# Mutations at the interface of a minibinder with guanylate kinase

The target was a guanylate kinase from Bacteroidota: MPAANPKKIIILTSPSGGGKTSVKSRLMVALNKELSFSVSATTRKIRGNEQEGIDYHFINEDVFKKLIEGKSFIEWEMVYPGLYYGTTVEEMNRIWGEGKVPVLDIDVKGAINVKTQFGSNVLAIFIEPPSLEVLKTRLQKRGTDSEENMMIRINKATEELQYKGQFDQVVLNDDIETASAEVIALVKQFIAN

The starting binder was a 63-residue miniprotein: MVIDVSKYTIDELITIVRNEGESLTKETRENEFDLPSYEVGALERRVYRLFLAVKRLKELRDQ

The site on the target combined helical residues (Lys20 to Asn32, Arg142, Arg153), strands bearing Phe37, Glu75 and Tyr85, and loops bearing Ser16, Arg44, Asp55, Tyr56 and Asp105. The binder faced it with the end of its first helix, a connecting loop and much of its second helix. All structures and binding effects described here were computed, and none was measured. Each design was made from, and compared with, the best one so far, termed the incumbent.

## 1. R29S, Y48W and R49S

In silico, the affinity of the R29S/Y48W/R49S variant declined relative to the starting design. Binder Trp48 kept the old tyrosine's contacts with target Met28, Val29 and Phe37, and traded Asn32 for a hydrogen bond to the Met28 backbone. R29S removed a positive charge near target Arg138, while R49S gave up a salt bridge to target Asp55. That loss may have mattered, but the mutations were not separated.

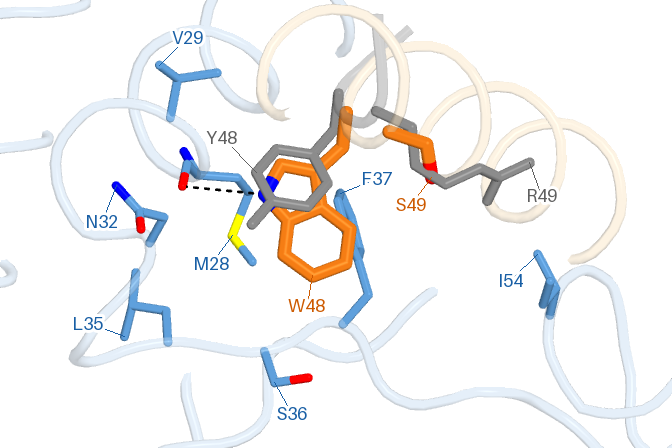
Y48W and R49S near target Met28, Val29, Asn32 and Phe37, with old side chains gray, new ones orange and target residues blue. Throughout, dashed lines are the polar contacts of just the one model drawn; the description keeps to bonds found in a majority of the models.

## 2. D34S

With D34S, predicted binding fell sharply, and the binder could no longer be placed reliably. Binder Asp34, on the first helix, had formed a salt bridge with target Arg153. Serine is polar but uncharged, so the position appeared to need its negative charge.

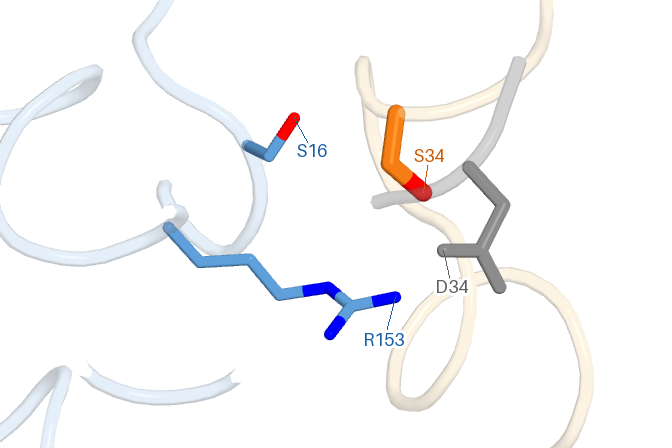
D34S, overlaid on the earlier design's pose, with target Ser16 and Arg153.

## 3. E30D and F33G

Following E30D and F33G, the complex showed improved predicted binding, and this design became the incumbent. Binder Asp30 preserved the glutamate's backbone hydrogen bond to target Arg142. Binder Phe33 had lain among target Ser16, Gly17, Leu135, Leu139, Arg142 and Arg153; glycine surrendered that packing and made a backbone hydrogen bond to Ser16. Elsewhere, binder Tyr38 gained contact with target Glu77. A ring may have fitted this partly polar patch poorly, although neither mutation could be credited alone.

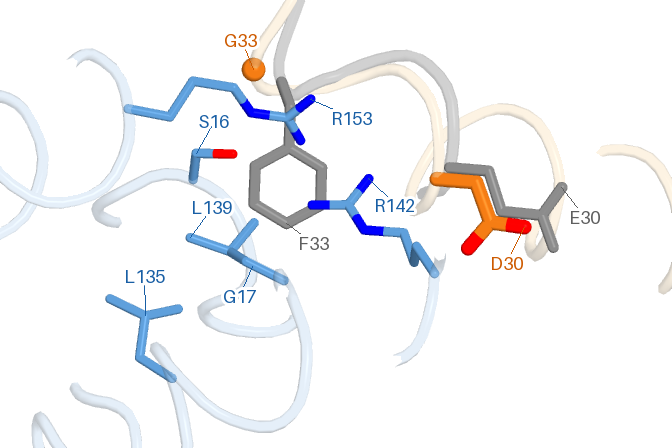
F33G and E30D with target Ser16, Gly17, Leu135, Leu139, Arg142 and Arg153.

## 4. E39G and R49E

When E39G and R49E were modelled together, the design came out far behind the incumbent, with no dependable placement. Binder Glu39 had made salt bridges to target Arg44 and Arg47 and hydrogen bonds to Tyr56 and Tyr85. Glycine offers none of these and tends to weaken helices. R49E also put an acid where the binder had paired with target Asp55, so either change could have been responsible.

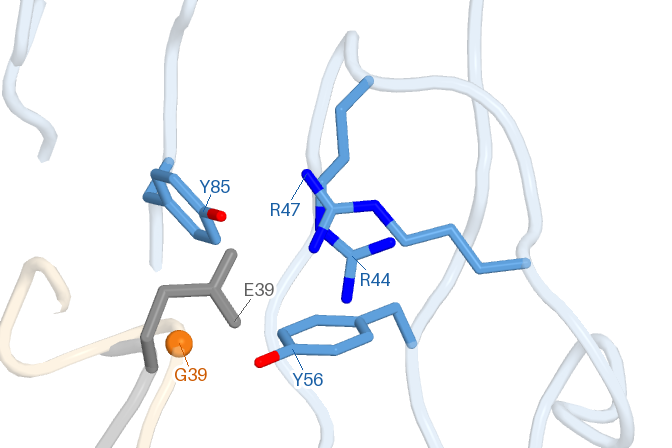
E39G with target Arg44, Arg47, Tyr56 and Tyr85.

## 5. R45E

The computed affinity of the R45E variant dropped steeply, and its position on the target became uncertain. Binder Arg45, in the second helix, had rested against target Phe37, donated a hydrogen bond to the Asp55 backbone and formed a salt bridge with Asp105. Glutamate cannot donate that bond and would be expected to repel the aspartates.

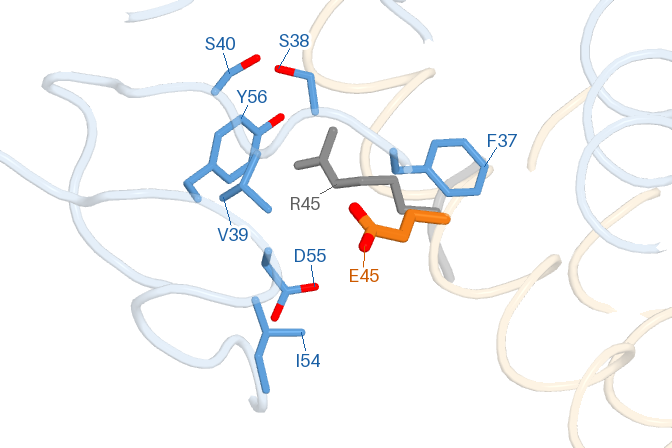
R45E with target Phe37, Ile54, Asp55 and Tyr56.

## 6. G41H

G41H lowered predicted binding. Binder Gly41 had only grazed target Asp105, whereas histidine pressed against Asp105 and Phe37 and hydrogen-bonded to Lys24. However, binder Ser37 lost its hold on target Asp107, and binder Tyr38 exchanged target Glu77 for Ser40. The added bulk probably displaced the start of the second helix, costing more than the new contacts returned.

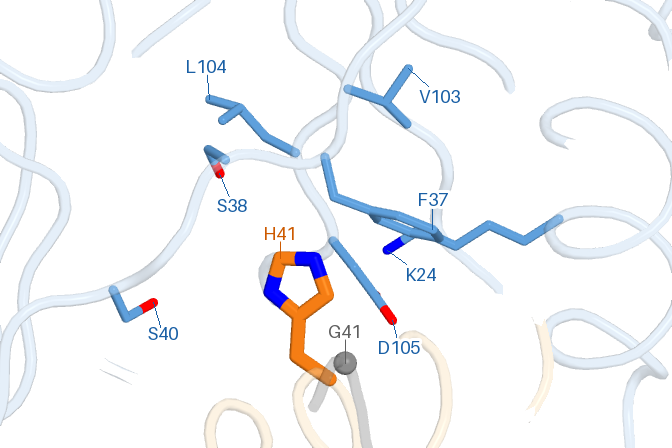
G41H with target Lys24, Phe37 and Asp105.

## 7. E44Y and Y48F

After E44Y and Y48F, the modelled complex showed severely impaired binding and no trustworthy arrangement. Binder Glu44 had paired with target Lys20 and Lys24 and hydrogen-bonded to Thr21. Phenylalanine at binder position 48 could plausibly have kept the nonpolar contacts with target Met28, Val29 and Phe37. The lost charge was therefore the likelier cause, though it was not isolated.

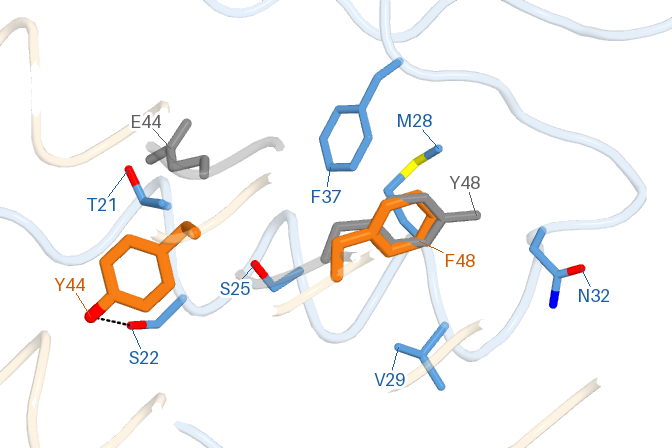
E44Y and Y48F with target Thr21, Met28, Val29 and Phe37.

## 8. A42M

The A42M design was predicted to come out ahead of the incumbent, and replaced it. Binder Ala42 had touched only target Tyr56; methionine kept that contact and extended to Asp55. Binder Glu44 also no longer lay close to the similarly charged target Asp105. The long, flexible side chain presumably covered surface that alanine could not reach.

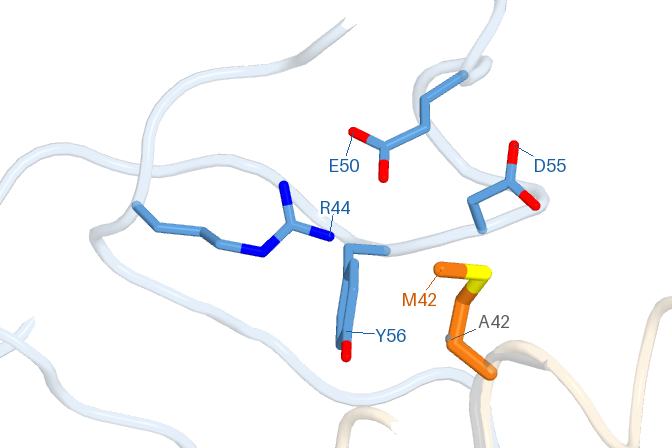
A42M with target Arg44, Glu50, Asp55 and Tyr56.

## 9. D30E, G33F and F51W

In silico, the D30E/G33F/F51W variant lost affinity relative to the incumbent. The first two mutations restored the starting residues. Binder Phe33 regained most of its packing around target Ser16, Leu139 and Arg153, but the backbone hydrogen bond from binder position 30 to target Arg142 disappeared. Binder Trp51, like phenylalanine, only brushed target Ser25 and Val29. The result agreed with design 3, although the tryptophan could have contributed.

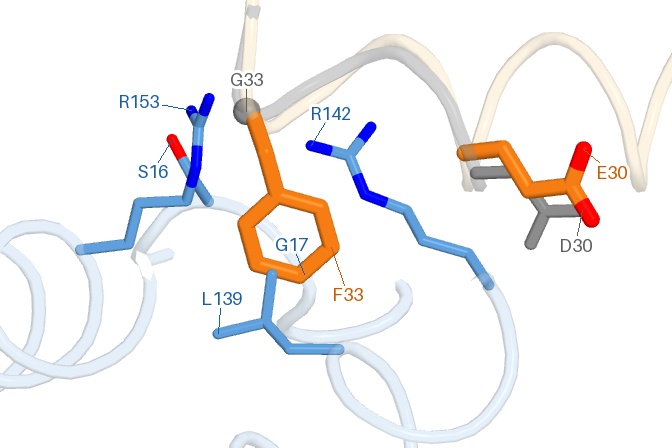
G33F and D30E with target Ser16, Gly17, Leu139, Arg142 and Arg153.

## 10. L60K

With L60K, computed binding went down drastically, and no convincing complex emerged. Binder Leu60, near the end of the second helix, had made no lasting contact with the target, so the interface did not explain the result. The leucine may instead have supported the binder's own fold.

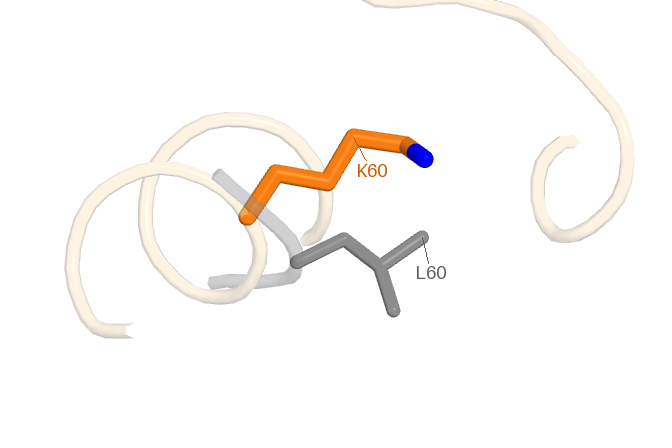
L60K, overlaid on the earlier design's pose, with no target residue near enough to be drawn.

## 11. E32R and R45Y

Following E32R and R45Y, predicted binding was greatly impaired, and the binder's placement was unreliable. Binder Glu32 had lain against target Ser16 and accepted a hydrogen bond from the Gly17 backbone, a role ill suited to arginine. Tyrosine at binder position 45 might still have met target Phe37, but could not form a salt bridge with Asp105. Their separate costs remained unknown.

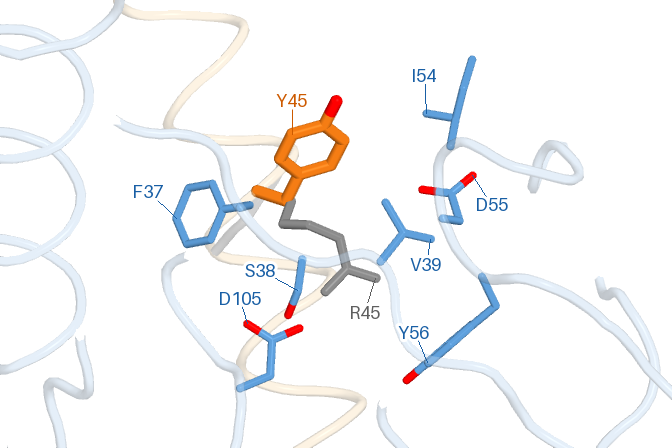
R45Y, overlaid on the earlier design's pose, with target Phe37, Asp55 and Asp105.

## 12. E32A, R45S and F51M

Modelled together, E32A, R45S and F51M finished far behind the incumbent, without a credible binding mode. Binder Ala32 lacked the carboxylate that had bonded to target Gly17, and binder Ser45 lacked the length and charge to pair with target Asp105. Binder position 51 had been peripheral. Every replacement of Arg45 had thus accompanied a large predicted loss, though only R45E was examined alone.

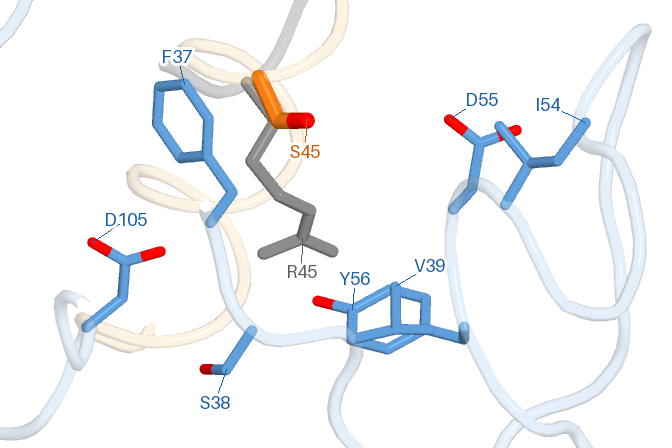
R45S with target Phe37, Asp55 and Asp105.

## 13. Y38D, M42K and Y48M

The calculated affinity of the Y38D/M42K/Y48M variant declined. Binder Tyr38 had hydrogen-bonded to target Glu75 and lain against Glu77, Tyr85 and Ile106. Aspartate kept the Tyr85 contact and bonded to Ser40, but brought negative charge near the glutamates. Binder Lys42 gained a salt bridge to target Glu50 while approaching the positive Arg44 and Arg47, and binder Met48 lost target Val29. Repulsion and reduced packing probably outweighed the gains.

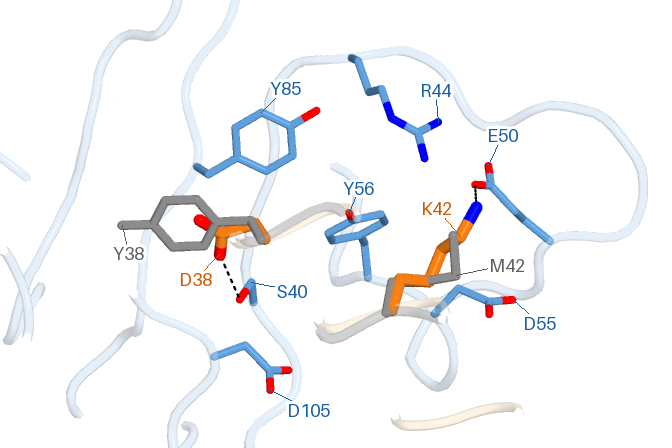
Y38D and M42K with target Ser40, Arg44, Glu50, Asp55, Tyr56 and Tyr85.

## 14. M1F, V2T and T28I

With M1F, V2T and T28I, predicted binding went up, and all three were carried forward in a new incumbent. Binder positions 1 and 2 made no persistent contact with the target before or after. Binder Ile28, in the first helix, lay against target Thr21 just as threonine had. A more hydrophobic side chain may have suited that spot, but the unchanged contacts did not account for the gain.

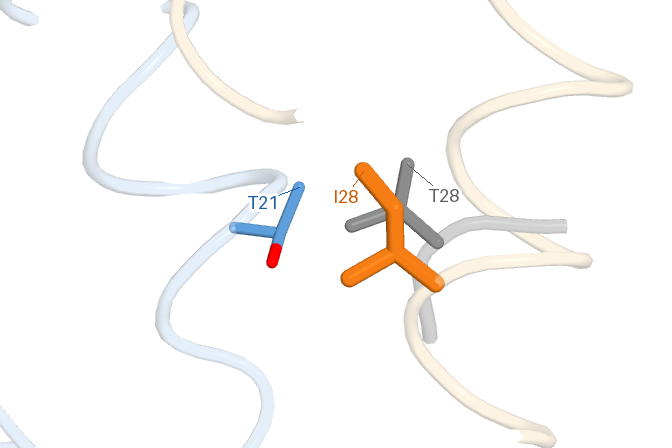
T28I with target Thr21.

## 15. R29Y

Following R29Y, the complex showed essentially unchanged predicted binding, and the incumbent was retained. Binder Arg29 had only skimmed target Arg142. Tyrosine settled against Gly17 and Arg142 and made a backbone hydrogen bond to the latter. Additional contact at this spot apparently brought no net benefit.

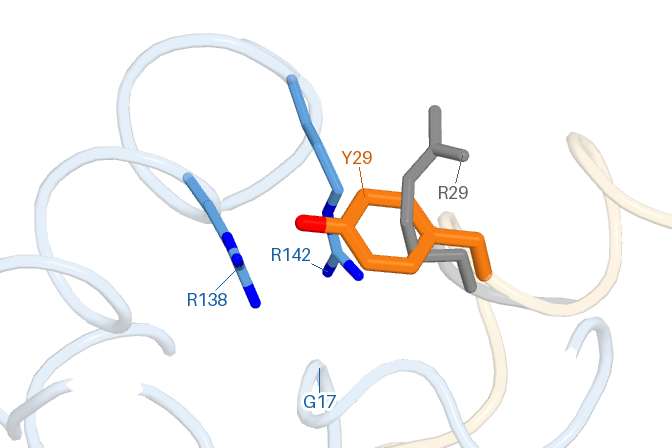
R29Y with target Gly17, Arg138 and Arg142.

## 16. E39L

The E39L design was predicted to fall far behind the incumbent. Binder Glu39 had paired with target Arg44 and hydrogen-bonded to Tyr56 and Tyr85, whereas leucine made only slight contact with Tyr56. Binder Tyr38 also lost its hydrogen bond to target Glu75, and binder Glu32 left target Ser16 and Gly17. Since leucine is comparable in size and favors helices, the missing carboxylate was the probable cause, as it may have been in design 4.

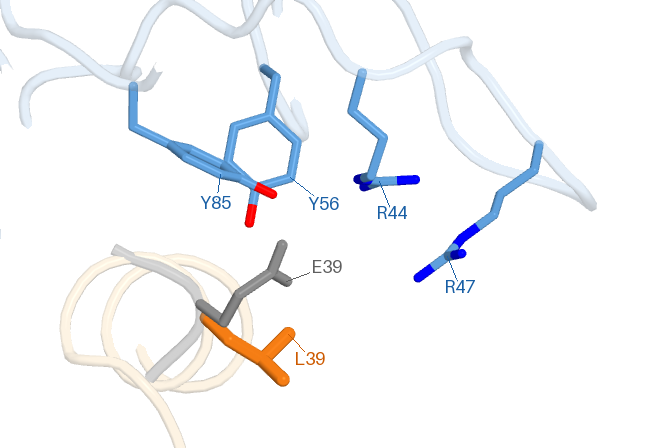
E39L with target Arg44, Arg47, Tyr56 and Tyr85.

## 17. E44K and R49I

In silico, the E44K/R49I variant's affinity declined steeply, leaving no well-defined complex. Lysine at binder position 44 would have faced target Lys20 and Lys24, the glutamate's former partners, while isoleucine at binder position 49 could not pair with target Asp55. Both changes broke charge complementarity, and their effects could not be separated.

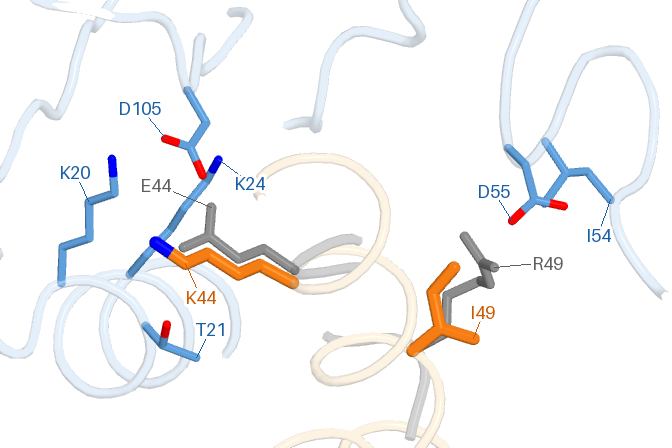
E44K and R49I with target Lys20, Thr21, Lys24 and Asp55.

## 18. L52Y

With L52Y, predicted binding stayed about level, and the mutation was not adopted. Binder Leu52, on the second helix, had lain against target Asn32, and tyrosine did the same. The ring and hydroxyl found no new partner, which suggested a tolerant position at the rim.

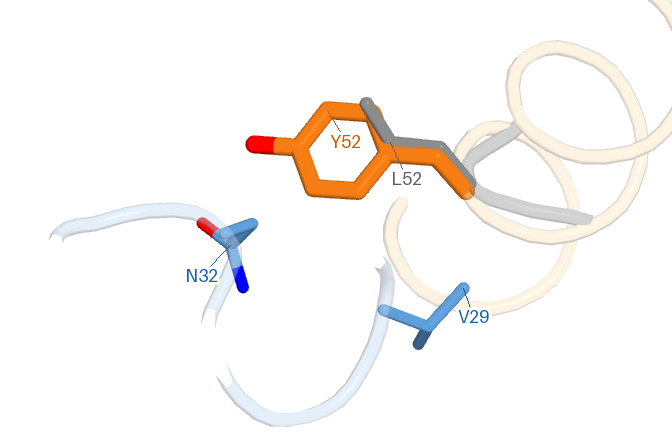
L52Y with target Val29 and Asn32.

## The best design and the target's preferences

Design 14 was the best overall, combining M1F, V2T, T28I, E30D, F33G and A42M. It was predicted to bind far better than the starting design, with a confidently modelled interface.

Its sequence was: FTIDVSKYTIDELITIVRNEGESLTKEIRDNEGDLPSYEVGMLERRVYRLFLAVKRLKELRDQ

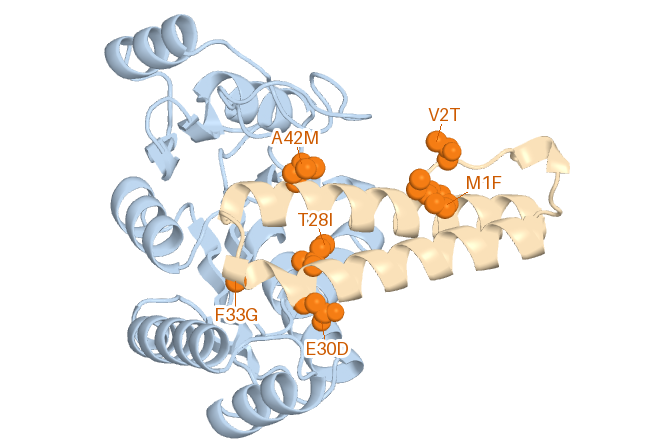
The final complex, with the target pale blue, the binder pale orange and side chains that differ from the start as orange spheres.

The predictions favored, above all, matched charges. Single mutations supported binder Asp34 opposite target Arg153, binder Glu39 among target Arg44, Tyr56 and Tyr85, and binder Arg45 between target Phe37, Asp55 and Asp105. Combined mutations gave weaker support for binder Glu44 beside target Lys20 and Lys24, binder Arg49 beside target Asp55, and binder Glu32 at the target Gly17 backbone.

Around these charges, the models favored methionine at binder position 42, over target Asp55 and Tyr56, and glycine over a bulky residue at 41. Less certainly, they favored tyrosines at binder positions 38 and 48, facing target Glu75 and Met28 respectively, and Asp30 with Gly33 near target Arg142. Binder positions 29 and 52 accepted tyrosine without benefit. The changes to avoid, by these predictions, were removing or reversing the paired charges, crowding binder position 41, and placing lysine at binder position 60, despite its lack of target contact.